A binder for this bacterial DUF968 domain-containing protein has to fit a surface where charged side chains lie among aromatic rings, small nonpolar patches and exposed backbone. Covering such a site means displacing water from polar groups that then need new partners.

Target sequence: MTDRKGYRQWNSTLRRRTPLRANKRLRPVGDKKRERWERAYGSEERVTFVGRMECCVPGCENPSECAHLPGSGGMGMKGPYTETINLCPRHHRHDFDGSLHDLGSVERFDAKWKTDLRQVAKDLQRKWRERDE

Starting binder, a 71-residue minibinder: DDDDDEEDLEELKRYLAEKIEYSFRNEGGNLRELWRDANEYFVRRFGPDLYEDFKYYFWYYYYYYRRRYQQ

Co-folded model of the target and the binder:
Amino acid sequence: MTDRKGYRQWNSTLRRRTPLRANKRLRPVGDKKRERWERAYGSEERVTFVGRMECCVPGCENPSECAHLPGSGGMGMKGPYTETINLCPRHHRHDFDGSLHDLGSVERFDAKWKTDLRQVAKDLQRKWRERDE
Amino acid sequence: DDDDDEEDLEELKRYLAEKIEYSFRNEGGNLRELWRDANEYFVRRFGPDLYEDFKYYFWYYYYYYRRRYQQ
């Protein structure tokens, strides 16, 4: 319809830059990147939804980010958004001892933190699907 | 394309550094508010392909400024 469609006008794709590279336009690069992102994260709404949740580790009250289960993706690719969990950076990122990326496996993480991350992923998908109810 | 990504990444990093420093200087550095505000701004302003960078730099600047503005 118009450039002022509310659901799209604040997305950074509305302010795209195409300087200097006029002859590299066989297909929109943003479309491919968008599709990969949607497979990995679902939607902006889902990212916001997870960002409002607390970390799934018992006793942790930090806000969470979308974290993919180890091994859910192919070579260098992120796994699907259905294989994500709500973790804070302390428990997710390689910068921190005992995090999911530091330990490298669901089994080691679950043993350390007394979690069931595969069940957490299923629970997150259920909560996401039922968010309107 | 590549040039758009680099410019967007620089803008994102500048936004996060400025937003987070402002928060510690003027608003006490409340993590829940900072994360919520930054996350909502990110999804409105930037492409989804920068989400990993957003997560990384948010926490990088958060801990950087927390060290500088709190005992």

All structures and outcomes here are computed from models of the interface, not measured. Edited residues belong to the binder, and the residues they contact belong to the target.

Trial 1 combines Glu40→Leu and Tyr51→Phe. Glu40 forms a salt bridge with Arg52, while Tyr51 lies against Tyr41 and Val47 and hydrogen-bonds to the Cys66 backbone. In silico, affinity falls far below that of the starting design, which remains the running best. No reliable pose emerges. Losing the carboxylate, the hydroxyl or both could be responsible.

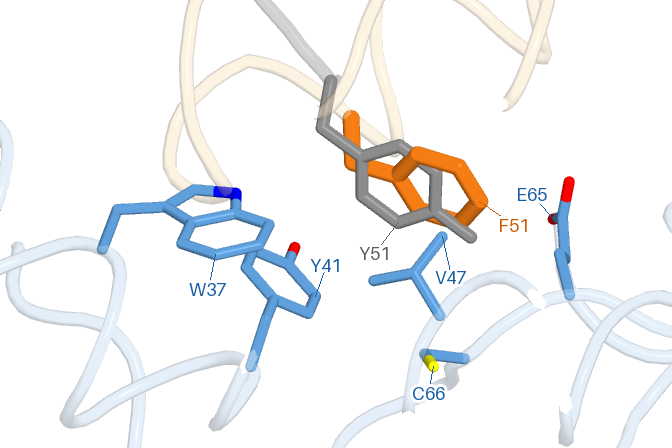
Tyr51→Phe laid onto the earlier pose near target Tyr41, Val47 and Cys66, with the old side chain gray, the new one orange and target residues blue. Here and below, any dashes link polar atoms that lie close in one sampled model; a bond that most other predictions lack is treated as absent in the text.

Trial 2 makes Asp4→Gln in the first helix, where Asp4 has no lasting contact. The binder probably holds the target just as tightly, and the edit is dropped. The pose shifts, but glutamine finds no partner either.

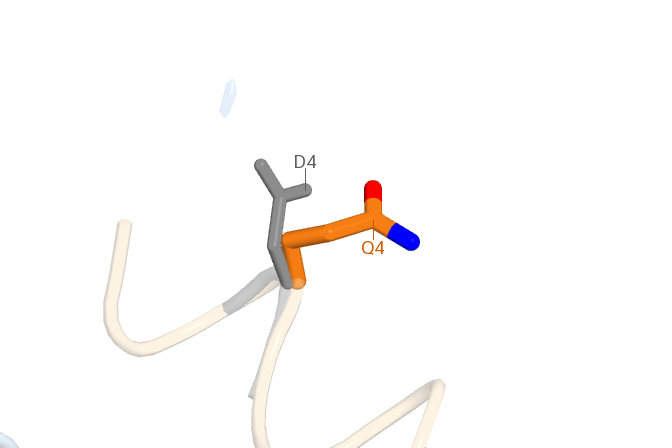
Asp4→Gln, with no target residue close enough to draw.

Trial 3 makes Lys55→Leu in the third helix. Lys55 rests on Glu65 and hydrogen-bonds to the Cys66 backbone and, through its own backbone, to Arg93. The modelled complex stays about as strong, and the edit is not kept. Leucine retains only the Arg93 bond, suggesting that the lysine's amine is dispensable.

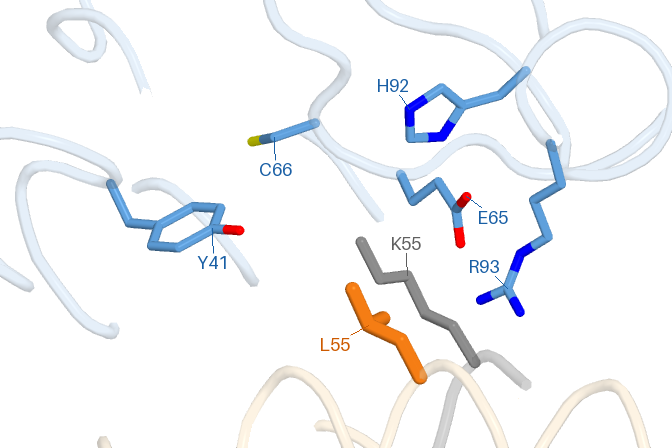
Lys55→Leu near target Tyr41, Glu65, Cys66 and Arg93.

Trial 4 pairs Asp4→Arg with Glu7→Gln, neither at a steady contact. Computed affinity is on par with the running best, which stands. The new arginine approaches the like charge of Arg27, and Gln7 stays free. In the shifted pose, binder Leu31 gains contact with Asn62 while binder Glu52 stops packing against Lys78, changes that may offset each other.

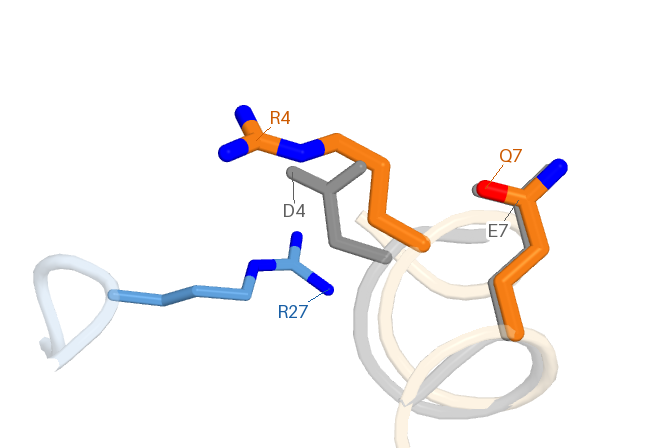
Asp4→Arg and Glu7→Gln, with target Arg27.

Trial 5 makes Pro48→Lys and Glu52→Met. Pro48, in a loop, sits against Trp37 and bonds to it through the backbone. Glu52 hydrogen-bonds to Tyr41 and forms a salt bridge with Lys78. The pair probably leaves the binder binding less tightly and is discarded. The pose is uncertain, but methionine cannot replace the carboxylate, and lysine may suit the nearby target Lys33 and Arg34 poorly.

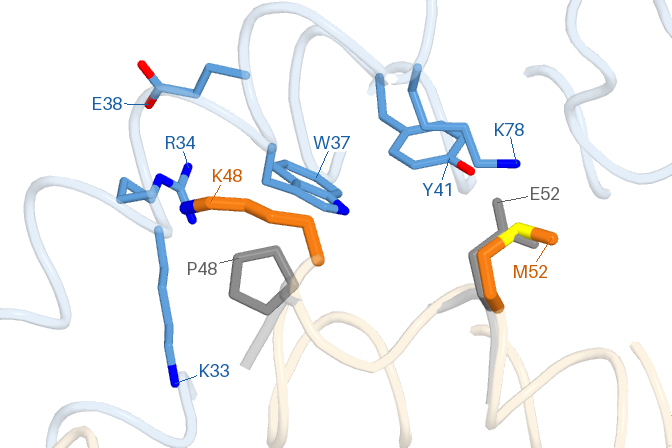
Pro48→Lys and Glu52→Met laid onto the earlier pose near target Trp37, Tyr41 and Lys78.

Trial 6 introduces Arg44→Phe and Tyr56→Trp. Arg44 has no stable partner, and Tyr56 only grazes Arg93. The complex is predicted to hold about as before, so neither edit stays. Phe44 reaches Thr18, Trp56 brushes Arg93 and His94, and binder Pro48 picks up Arg34. These added contacts appear to be worth little overall.

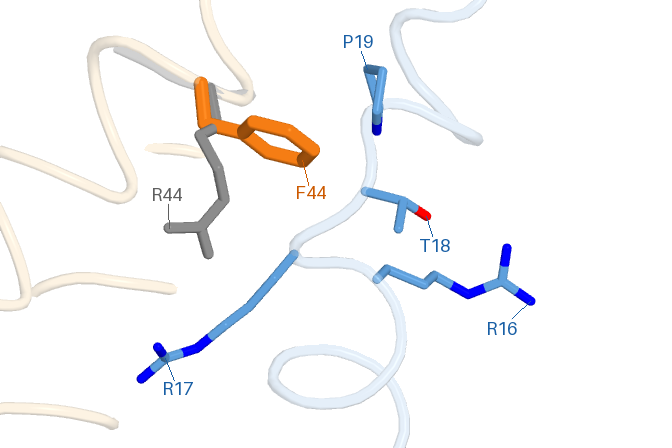
Arg44→Phe near target Arg17, Thr18 and Pro19.

Trial 7 combines Arg44→Glu, at that unengaged position, with Glu52→Tyr, which replaces the partner of Tyr41 and Lys78. In silico, affinity drops steeply, and the running best is unchanged. The variant has no dependable pose. Loss of the Glu52 salt bridge is the likelier cause, though the edits are not separated.

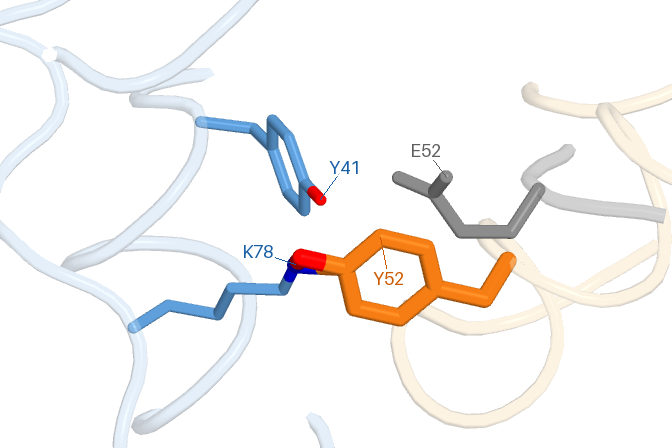
Glu52→Tyr near target Tyr41 and Lys78.

Trial 8 makes Asp49→Trp, replacing a loop residue that forms a salt bridge with Lys33. This probably leaves the binder binding more tightly, and it becomes the running best. As the pose adjusts, tryptophan settles against Val29 and Lys33. Covering the valine and the lysine's hydrocarbon stem plausibly yields more than an ion pair competing with water.

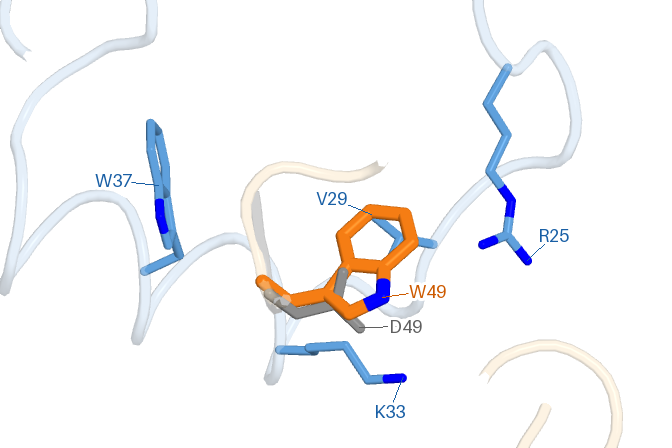
Asp49→Trp near target Val29, Lys33 and Trp37.

Trial 9 makes Arg25→Glu and Trp35→Tyr. Arg25 touches Arg8, while Trp35 covers Pro63, Ser64 and Glu65 and hydrogen-bonds to the Ser64 backbone. Owing to the pair, the modelled complex strengthens, and both edits carry forward. Tyr35 keeps that bond and lies against Gly51, Pro63 and Ser64, while Glu25 has no steady contact. A better ring fit or relief of repulsion between arginines could explain the gain.

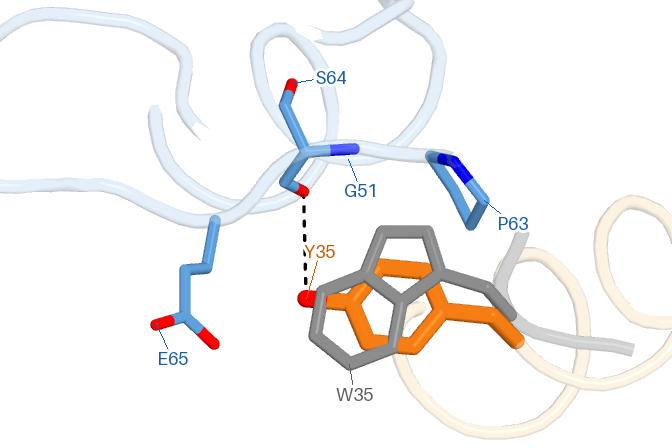
Trp35→Tyr near target Gly51, Pro63, Ser64 and Glu65.

Trial 10 makes Asn39→Asp in the second helix, where Asn39 hydrogen-bonds to the Val47 backbone. Predicted affinity declines sharply, and asparagine stays. No trustworthy pose is found. Aspartate cannot donate a hydrogen bond, and it probably leaves an unpaired charge against a largely nonpolar patch.

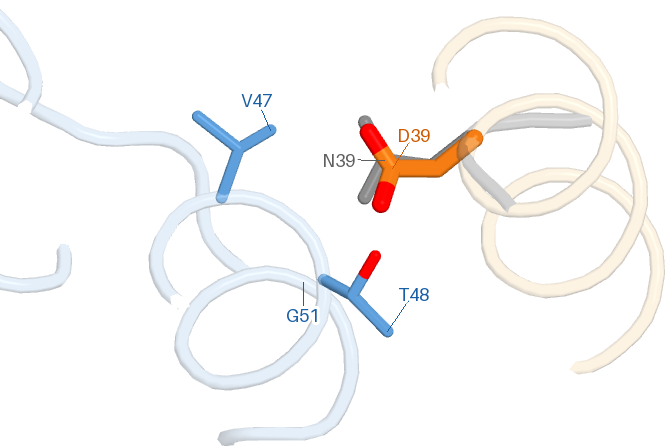
Asn39→Asp laid onto the earlier pose near target Val47, Thr48 and Gly51.

Trial 11 makes Tyr51→Trp. The tyrosine nestles against Tyr41, Val47 and Cys66 and bonds to the Cys66 backbone. The variant probably binds far less tightly and is set aside. Its pose is unresolved, but the indole may be too bulky here. Like the earlier phenylalanine, it also lacks the hydroxyl.

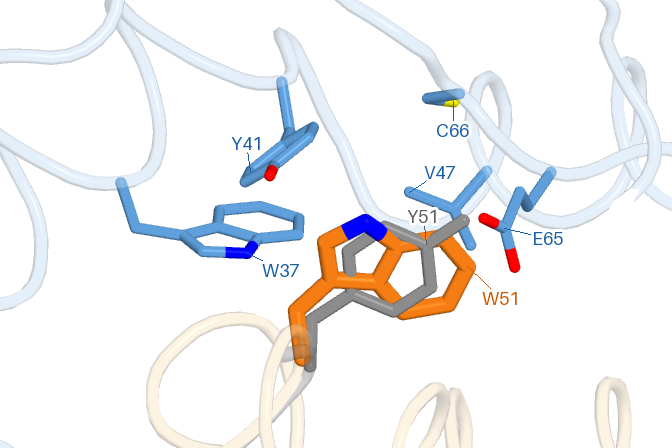
Tyr51→Trp laid onto the earlier pose near target Tyr41, Val47 and Cys66.

Trial 12 pairs Glu40→Asp with Glu52→Lys. Glu40 touches Thr48 and pairs with Arg52, while Glu52 engages Tyr41 and Lys78. The computed complex weakens greatly, and both glutamates stay. Asp40 keeps the salt bridge but not the Thr48 contact, Lys52 finds no partner, and binder Lys55 loses a hydrogen bond to Tyr41. Reversing the charge facing target Lys78 is the likelier cost.

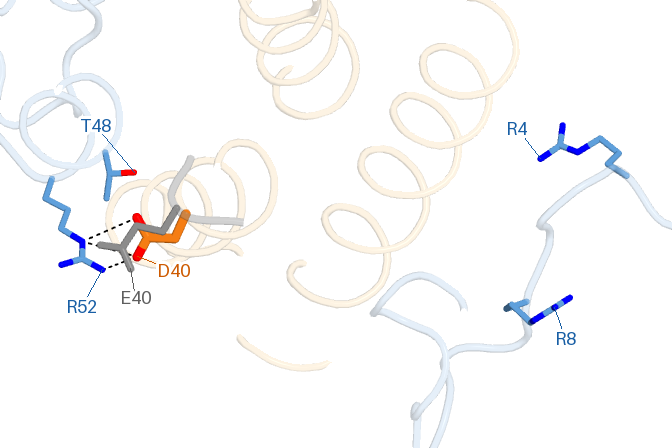
Glu40→Asp near target Thr48 and Arg52.

Trial 13 combines Asn39→Leu and Tyr63→Asp. Asn39 bonds to the Val47 backbone, and Tyr63 leans on Phe96. In silico, affinity improves, making this the running best. Leu39 now presses against Val47, while Asp63 has no regular contact. Binder Glu40 and Val43 lose their packing on Thr48 and Val47, respectively. Nonpolar packing at position 39 would fit both this result and aspartate's poor showing there, but the credit cannot be assigned.

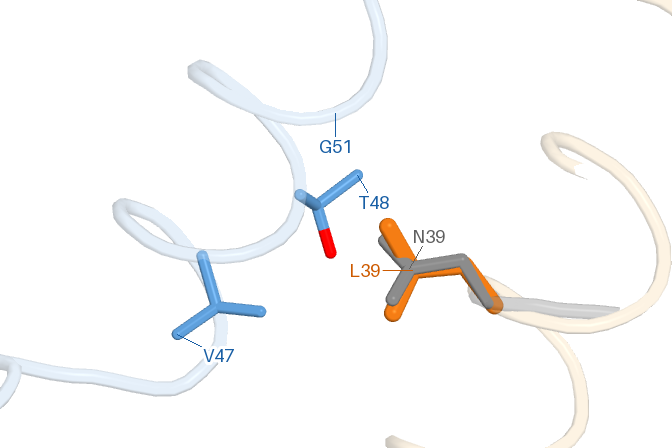
Asn39→Leu near target Val47, Thr48 and Gly51.

Trial 14 makes Arg36→His and Leu39→Met, at residues lying against Arg52 and Val47, respectively. Binding probably loosens, so neither is adopted. His36 still touches Arg52, Met39 moves to Thr48, and binder Lys55 gains a backbone bond to Arg93. These contacts do not clearly explain the decline.

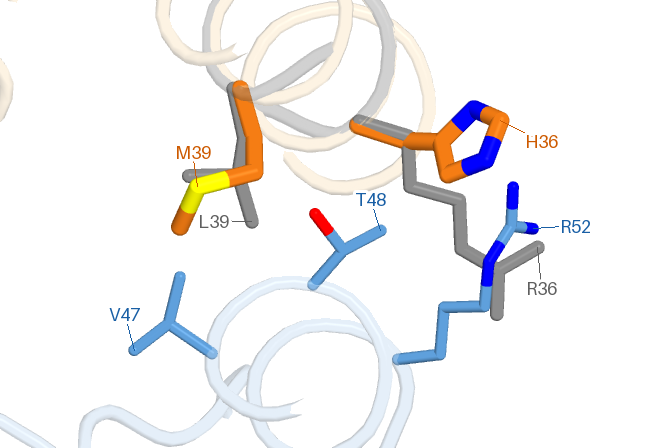
Leu39→Met and Arg36→His near target Val47, Thr48 and Arg52.

Trial 15 makes Glu11→Leu and Arg32→His. Glu11 has no steady partner, while Arg32 forms a salt bridge with Glu54 and bonds to the Glu61 backbone. The predicted complex is about as strong as before, and the running best stands. Leu11 remains unengaged. His32 keeps the backbone bond and meets Asn62 and Pro63, perhaps making up for the lost salt bridge.

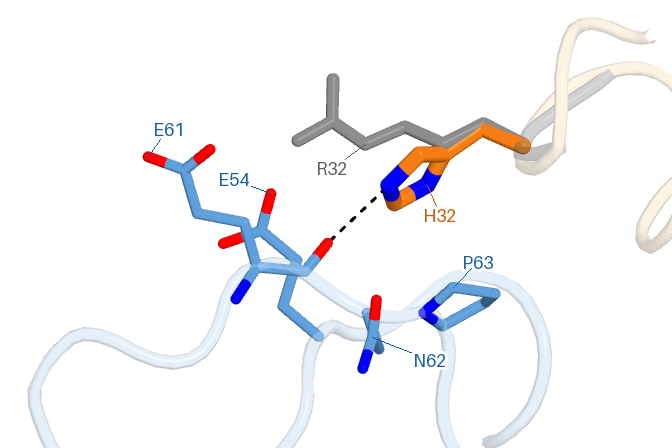
Arg32→His near target Glu54, Glu61, Asn62 and Pro63.

Trial 16 makes Lys55→Val. Here the lysine rests on Glu65, bonds to Tyr41 and the Cys66 backbone, and lies near the like charge of Arg93. Computed affinity rises above the running best, and the edit is kept. Valine retains only the Glu65 contact. Binder Glu52 now packs against Tyr41, and binder Leu39 moves from Val47 to Thr48. Removing repulsion may help, but leucine was neutral in an earlier background, so valine's compact shape may also matter.

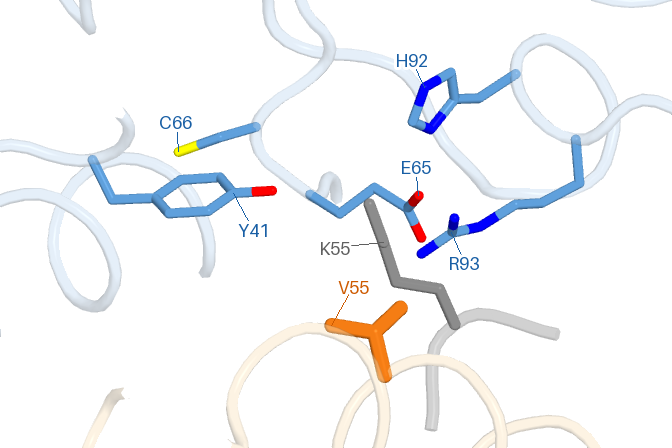
Lys55→Val near target Tyr41, Glu65, Cys66 and Arg93.

The best design overall carries Arg25→Glu, Trp35→Tyr, Asn39→Leu, Asp49→Trp, Lys55→Val and Tyr63→Asp. It has a confidently modelled interface and is predicted to bind far better than the start.

Final binder: DDDDDEEDLEELKRYLAEKIEYSFENEGGNLRELYRDALEYFVRRFGPWLYEDFVYYFWYYYDYYRRRYQQ

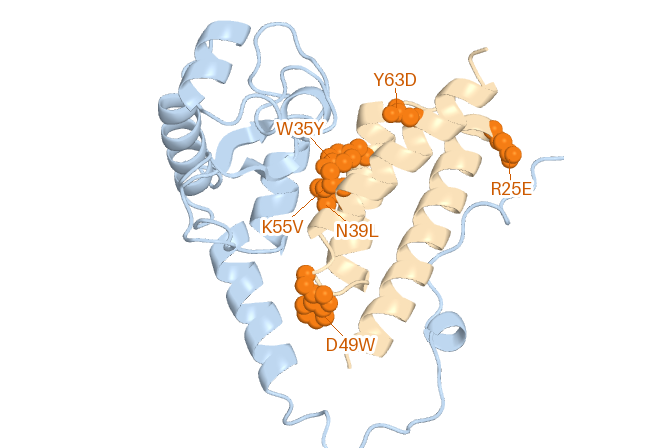
The final complex, with the target pale blue, the binder pale orange and side chains that differ from the start shown as orange spheres.

Against this target, the predictions favor a mixture of fitted nonpolar groups and specific polar anchors. Single edits support binder Tyr51 between target Tyr41 and Val47, bonded to the Cys66 backbone, along with tryptophan at binder position 49 against target Lys33 and a compact valine at 55 against target Glu65. Paired edits suggest keeping binder Glu52 for target Tyr41 and Lys78, an acid at 40 for target Arg52, tyrosine at 35 for target Pro63 and Ser64, and leucine at 39 beside target Val47 and Thr48. Binder Pro48 on target Trp37 also belongs to the modelled interface, as does the untested Trp59 on target Pro63 and Pro89.

The predictions argue against aspartate at binder position 39, tryptophan at 51 and, less directly, losing the Tyr51 hydroxyl or the acid at 52. The edits tried at binder positions 4, 7 and 11 bring no evident gain.